# Varying a minibinder against an Lrp/AsnC family regulator

The surface covered by this binder consisted of an exposed β-strand, the loop that follows it, and a neighbouring helix bearing both hydrophobic and charged side chains. It belonged to an Lrp/AsnC family transcriptional regulator from Alphaproteobacteria.

Target sequence: MSTPPKLDAIDRRIIDILQKDASLSIQKVGEMVGLSQNACWRRIKTMEDEGVLKARVAVFDAEKLGYPLTVFAILRVREHSADWYKKFVSQIVSRPEVVEFYRMSGDVDYMAKLVVRDVRHYDEIYKEIVKIGPLLDVSASFAMEDIKNTTAVPVEES

Starting binder, 77 residues: SFKQRLTIVIRREEADEVISELRANGAEAEIIPNPYLEKNFPNFVEVYIATMGFLTDREVDIIDEHEHVLTEEDAVR

Predicted structure:
């Protein structure tokens, strides 16, 4: 078992910069935190190797890509066997419209966040989910306002 | 069979028509209280919809035609 990654104040500043704008060159990030390009590169490389830097992706506006409707579906299922679980999860996560999927604690079993074109598109996906196996119920709520939606994680201040 | 539930936001002036048509097609439908809408977007209401199994094609069309995503222009000011 490895120890948890140890992040110093400079690492936290690099993380804060990168979470806001990852298009900056390593040299520029280094200048902003008082490091050479090589020293900055090594810190970022270490973060990547240790899994602190999880992914490098571009973030796009779903509405401008033709998916203006965000749906939160809360599911309760009748079946809980391991074989059914694997099939159910595998088929749901294979859908590109499903952008988040969680097994929940408490009174419900799963929560899915979807981005869809319209209600008919959601209904088509819903029908496919139902084909996987028996549900007890599904509640869908459509996002009324998109107030905050960020990939950034809070960083302890230096 | 299983229960499907949806909550949507629609224009208040359309609510009687939408609810009547959903009920005529076999769904439960009713306005539910939403203090946020009542205060900030009084021309809009939240509608609870429930059915056993699947919505009919007509019910999907009605919902799709009337469901509304709020914008700043919809606010009372």
């Amino acid at each position: 078992m490895s120890t948890p990654p140890k992040l110093d104040a400079i690492d936290r500043r690099i993380i804060d910069i990168l979470q806001k704008d990852a298009s900056l060159s390593i040299q520029k990030v280094g200048e902003m935190v008082g490091l050479s390009q090589n020293a900055c590169w090594r810190r970022i490389k270490t973060m990547e190797d240790e899994g602190v830097l999880k992914a490098r992706v571009a973030v796009f506006d779903a509405e401008k890509l033709g998916y203006p409707l965000t749906v939160f579906a809360i599911l309760r299922v009748r079946e809980h066997s391991a074989d059914w679980y694997k099939k159910f999860v595998s088929q749901i996560v294979s859908r590109p419209e499903v952008v988040e999927f969680y097994r929940m604690s408490g009174d419900v079993d799963y929560m899915a966040k979807l981005v869809v074109r319209d209600v008919r598109h959601y209904d088509e996906i819903y029908k496919e989910i139902v084909k996987i196996g028996p549900l007890l119920d599904v509640s869908a709520s459509f996002a009324m306002e998109d107030i905050k939606n960020t990939t950034a994680v809070p960083v302890e201040e230096s | 069979s299983f229960k499907q539930r949806l909550t949507i936001v629609i224009r208040r002036e359309e609510a009687d028509e939408v609810i009547s048509e959903l009920r005529a097609n076999g769904a439960e439908a009713e306005i539910i209280p939403n203090p946020y809408l009542e205060k900030n977007f009084p021309n809009f209401v939240e509608v609870y919809i429930a059915t056993m199994g699947f919505l009919t094609d007509r019910e999907v069309d009605i919902i799709d035609e009337h469901e509304h995503v709020l914008t700043e222009e919809d606010a009372v000011r």

The binder's first strand paired with the target strand, while its third helix and the preceding loop lay against the target helix. All structures and binding effects were computed predictions, not measurements. Each candidate was made from the best design so far, called the baseline, and compared with it.

## F2Y and L55R

Binder F2 rested against target Y126 and V130, while L55, in the loop before the third helix, grazed target D123. Together, F2Y and L55R were predicted to be damaging and were dropped. Y2 and R55 kept the same partners, but the backbone of binder G53 lost its hydrogen bond to target Y126. Either mutation could have been responsible.

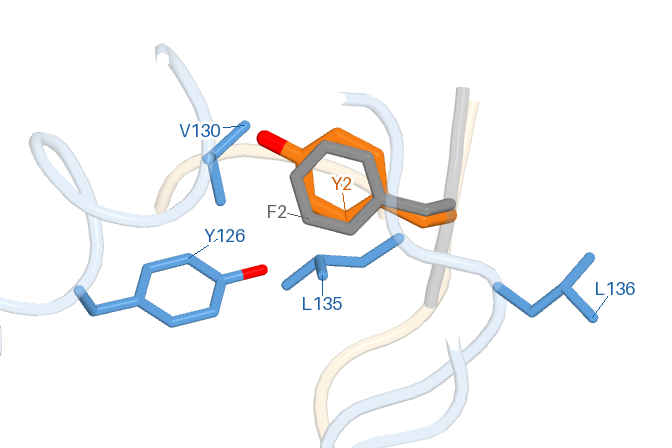
F2Y, with the old side chain gray, the new one orange, and target Y126, V130, L135 and L136 blue. Here and below, any dashes link polar atoms that lie close in one sampled model; a bond that most other predictions lack is treated as absent in the text.

## Q4W and L6Y

On the binder's pairing strand, Q4 lay against target Y126, and L6 lightly touched target A140 and F142. With Q4W and L6Y, the predicted effect was strongly negative, and neither was kept. The binder could no longer be placed reliably. Two large rings may have crowded the strand pairing.

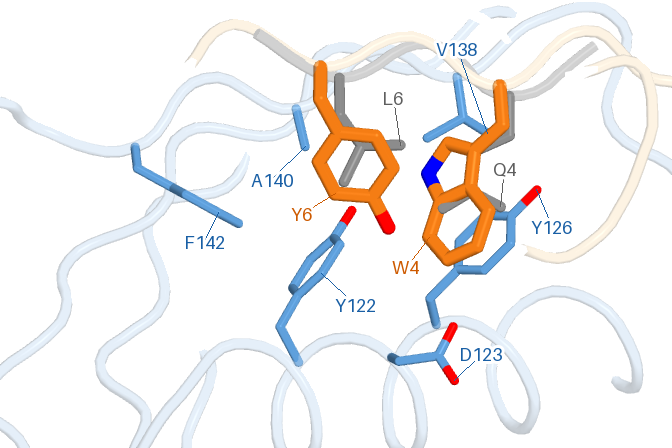
Q4W and L6Y among target Y122, Y126, A140 and F142.

## R5T and G53M

Binder R5 paired its backbone with target V138 and A140, touched S139 and formed a salt bridge with D137. The backbone of binder loop residue G53 hydrogen-bonded to target Y126. The modelled interaction got stronger with R5T and G53M, and this candidate became the baseline.

The backbone bonds survived. T5 traded the salt bridge for a hydrogen bond to target S139, M53 reached target V130, and binder F2 gained contact with target L135, L136 and D137. Threonine's preference for strands and methionine's added packing were both plausible contributors.

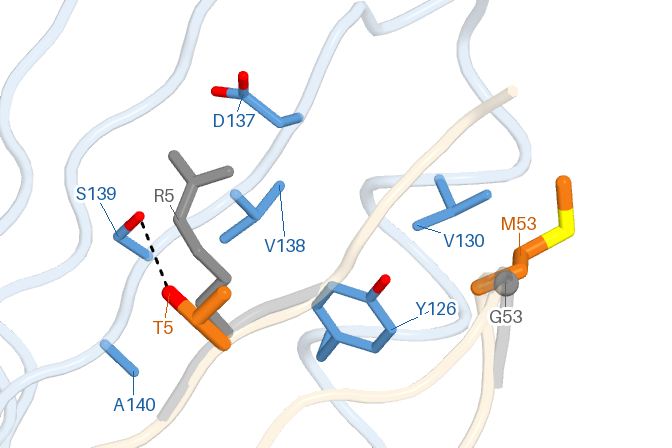
R5T and G53M with target Y126, V130, D137 and S139.

## L70F

Binder loop residue L70 shared a backbone hydrogen bond with target M144 and touched both M144 and E145. L70F was predicted to be tolerated, without a gain, so leucine stayed. The ring still met M144, but neither it nor binder Y36 contacted E145. Extra bulk seemed to offer nothing here.

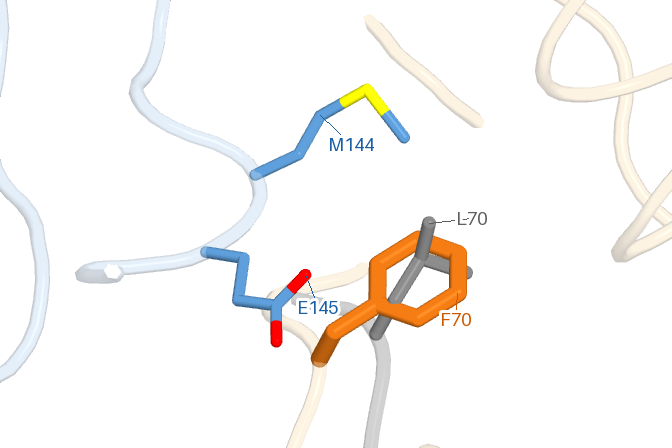
L70F beside target M144 and E145.

## F2V

Binder F2, just before the pairing strand, now spanned target Y126, V130 and L135 through V138. F2V was predicted to be advantageous and was carried forward. Valine touched only L135 and D137, and binder M53 lost target V130, but binder K3 gained a backbone hydrogen bond with target L136. The smaller side chain probably let the strands pair further, outweighing the lost packing.

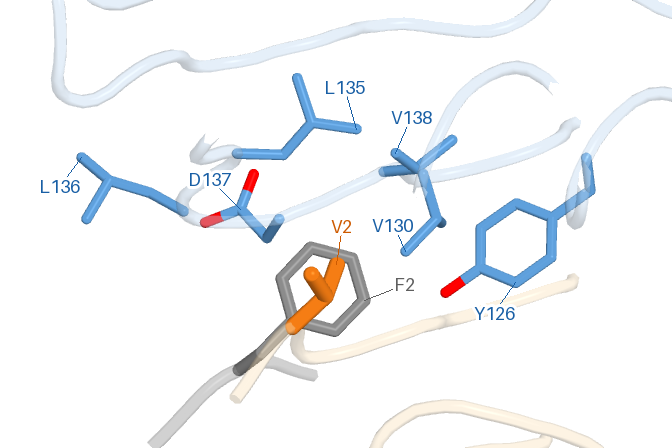
F2V with target Y126, V130 and L135 through V138.

## V9Y and F54W

Binder strand residue V9 contacted target M144, and loop residue F54 lay across target Y126, K127 and V130. V9Y with F54W made the modelled interaction weaker, leaving the baseline unchanged. W54 no longer reached V130. Y9 kept M144 and binder V69 gained it, but binder Y36 and L37 lost it, and Y36 also lost its packing against target E145. Either larger ring may have disturbed an existing fit.

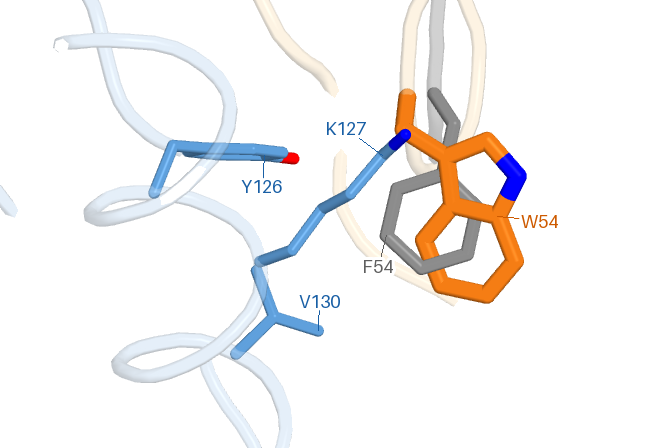
F54W against target Y126, K127 and V130.

## T7I and D57E

Binder T7 paired its backbone with target A140 and hydrogen-bonded to S141. D57, in the binder's third helix, held target R120 through a salt bridge and a backbone hydrogen bond. T7I with D57E was predicted to be severely damaging and was discarded. No trustworthy arrangement of the complex emerged, so the contacts could not show whether the lost hydroxyl or the longer acid mattered.

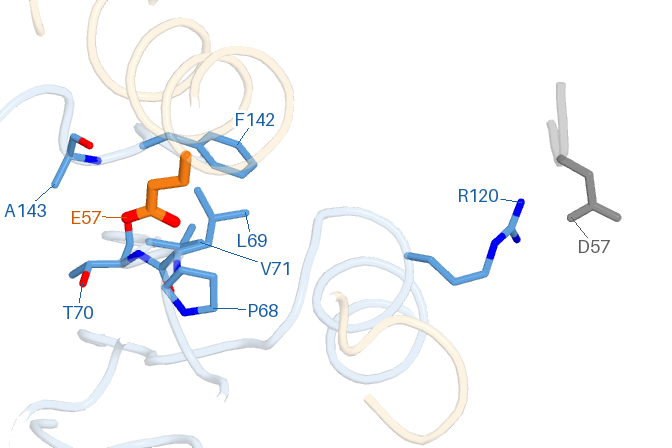
D57E, laid onto the earlier design's pose, with target L69, R120 and F142.

## I8V

I8, on the binder's pairing strand, only brushed target F142. The predicted effect of I8V was neutral, and isoleucine remained. Valine packed against F142 while binder E67 lost that contact, so the changes may have cancelled.

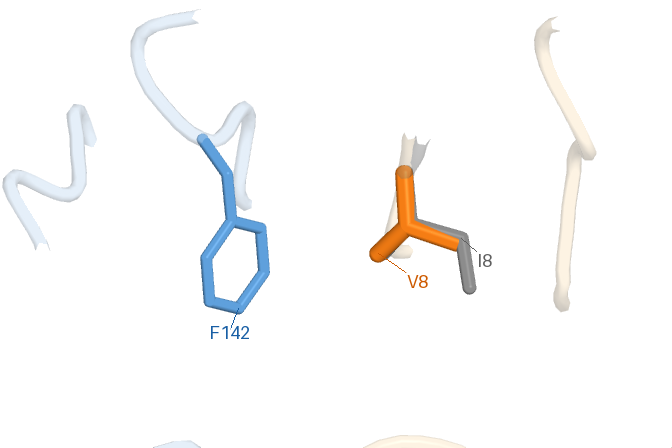
I8V next to target F142.

## D64N

In the binder's third helix, D64 touched target D118 and V119 and hydrogen-bonded to the V119 backbone, with its carboxylate near that of D118. D64N had a positive predicted effect and joined the baseline. Asparagine preserved the packing and the hydrogen bond. Because it is similar in shape but uncharged, relief of repulsion was the likely explanation.

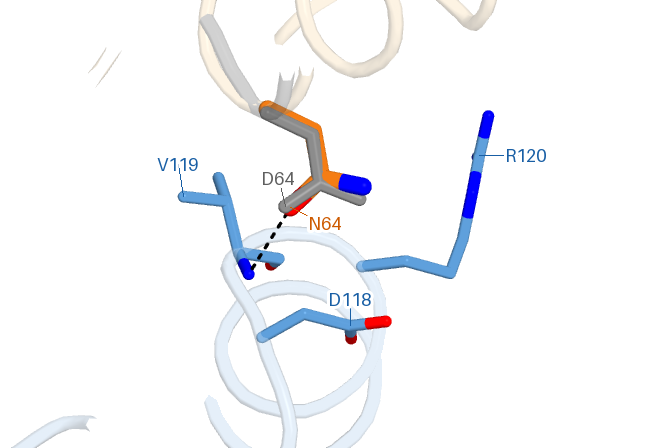
D64N near target D118, V119 and R120.

## Q4F

Binder strand residue Q4 still leaned on target Y126. The modelled interaction got weaker with Q4F, so glutamine was retained. The ring touched target Y122 as well as Y126, and binder L6 gained packing against target A140. These added contacts did not explain the loss, although it echoed the earlier candidate containing Q4W.

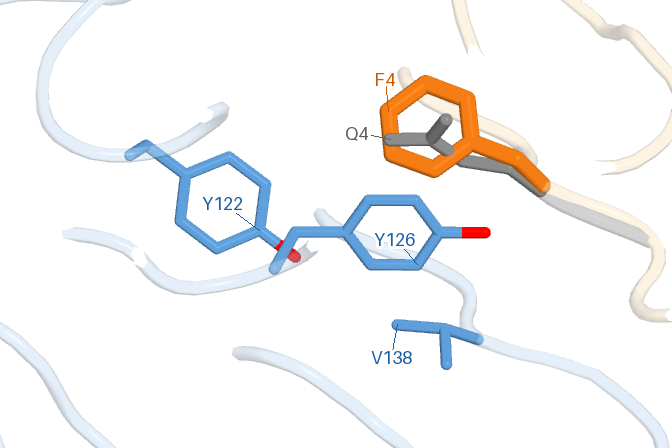
Q4F with target Y122, Y126 and V138.

## M53G and L55P

Binder M53 hydrogen-bonded through its backbone to target Y126, and L55, in the same loop, skimmed target D123. M53G and L55P together made the modelled interaction much weaker and were set aside. G53 lost the hydrogen bond and P55 made only glancing contacts, although binder V2 gained target V130 and binder T7 bonded to target S141. Glycine had supported the Y126 bond in the starting design, so proline, alone or with glycine, may have distorted the loop.

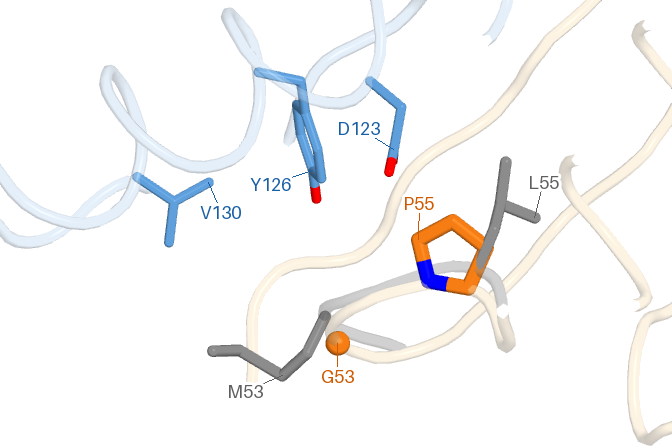
M53G and L55P beside target D123, Y126 and V130.

## N64K

Binder N64 sat against target D118 and V119, hydrogen-bonded to the latter's backbone. N64K was predicted to be tolerated but no better, and asparagine stayed. Lysine formed a salt bridge with D118 and gave up V119, apparently an even exchange. This fitted the idea that avoiding negative charge mattered most here.

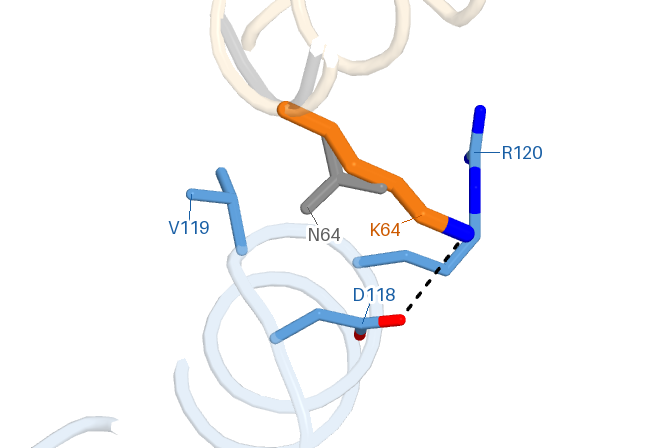
N64K near target D118, V119 and R120.

## F54L

The ring of binder F54 covered Y126, K127 and V130 on the target helix. For F54L the predicted effect was negative, and the baseline held. Leucine touched only Y126, although binder M53 regained V130. Both replacements tried at position 54 lost V130, suggesting that phenylalanine's shape suited this patch.

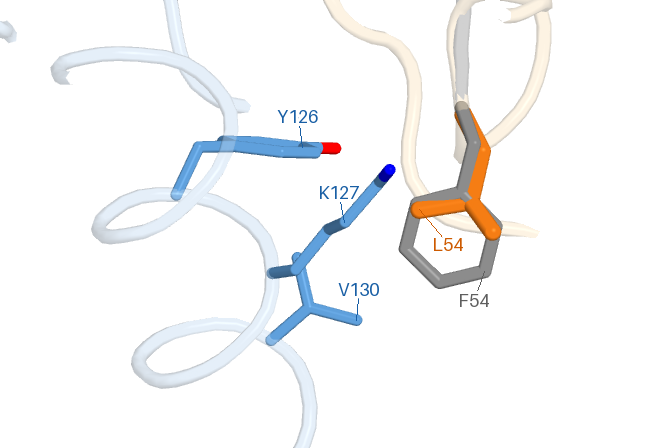
F54L against target Y126, K127 and V130.

## D61N

D61, on the binder's third helix, formed a salt bridge with target R120. The modelled interaction was essentially unchanged by D61N, which was not adopted. Asparagine hydrogen-bonded to R120 instead, while binder D57 lost its backbone bond to R120 and binder V60 lost target V119. The remaining D57 salt bridge may have made this charge dispensable.

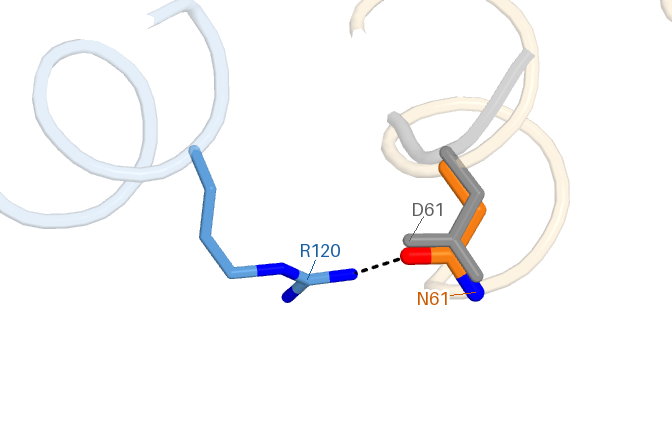
D61N facing target R120.

## E67I

Binder E67, in the loop after the third helix, rested on target F142. E67I was predicted to be advantageous and entered the baseline. Isoleucine contacted target L69, V119 and F142, and binder T7 gained a backbone hydrogen bond with F142. A nonpolar side chain probably suited this hydrophobic cluster better than a carboxylate, which is costly to remove from water.

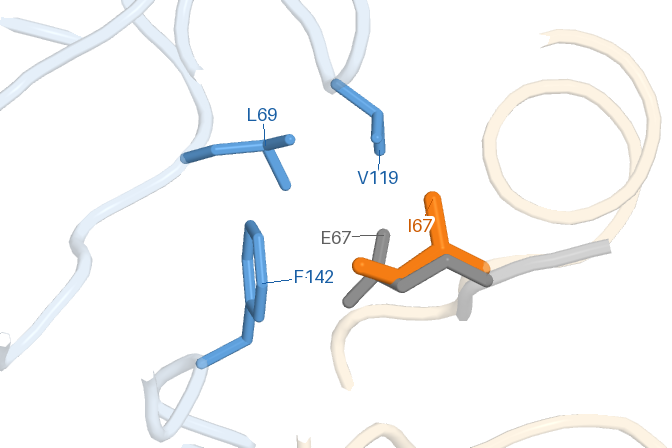
E67I among target L69, V119 and F142.

## I63L

I63, in the binder's third helix, contacted target V119. I63L had no clear predicted effect, so isoleucine was kept. Leucine still met V119, while binder F41 and L70 lost target E145. Either hydrophobic shape seemed adequate.

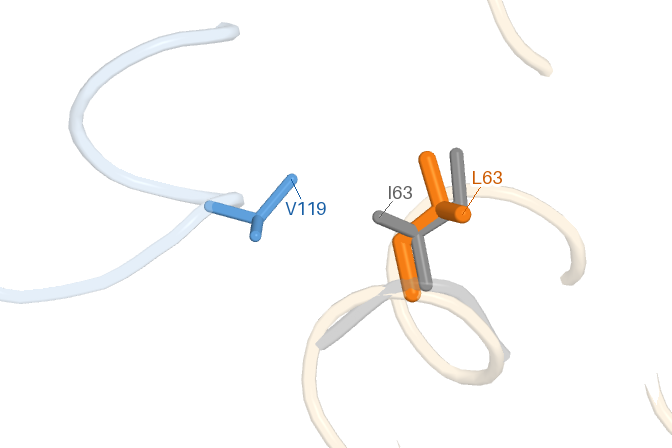
I63L beside target V119.

## The final design and what the target favors

The best design carried F2V, R5T, G53M, D64N and E67I, and its modelled interaction was much stronger than that of the start.

Final sequence: SVKQTLTIVIRREEADEVISELRANGAEAEIIPNPYLEKNFPNFVEVYIATMMFLTDREVDIINEHIHVLTEEDAVR

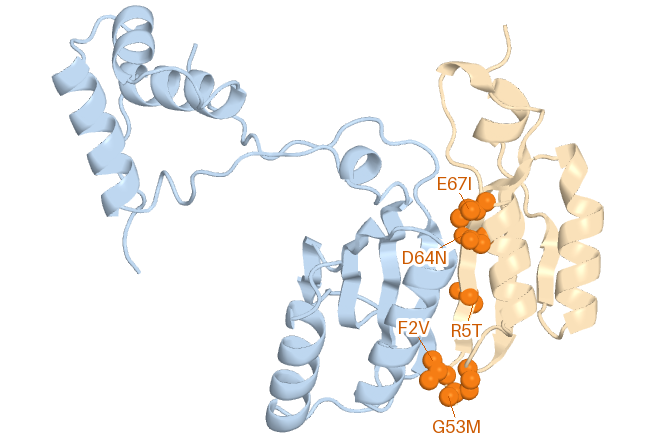
The final complex, with the target pale blue, the binder pale orange and side chains that differ from the start as orange spheres.

The predictions favored a binder whose backbone at positions 3, 5 and 7 paired with the target strand from L136 to F142. Compact valine was preferred at binder position 2, and glutamine over an aromatic ring at 4. Threonine at 5 and methionine at 53 were favored as a pair.

Around that strand, the models favored phenylalanine at binder position 54 across target Y126, K127 and V130, isoleucine at 67 against target L69, V119 and F142, and isoleucine or leucine at 63. Binder V9, L37 and L70 covered target M144 with no sign of needing more bulk. Binder D57 and D61 engaged target R120, though an amide sufficed at 61, and position 64 accepted asparagine or lysine.

The predictions argued against acids beside target D118 or the F142 cluster. Large rings along the pairing strand also warranted caution, as did T7I with D57E and M53G with L55P, whose large predicted losses were seen only as pairs.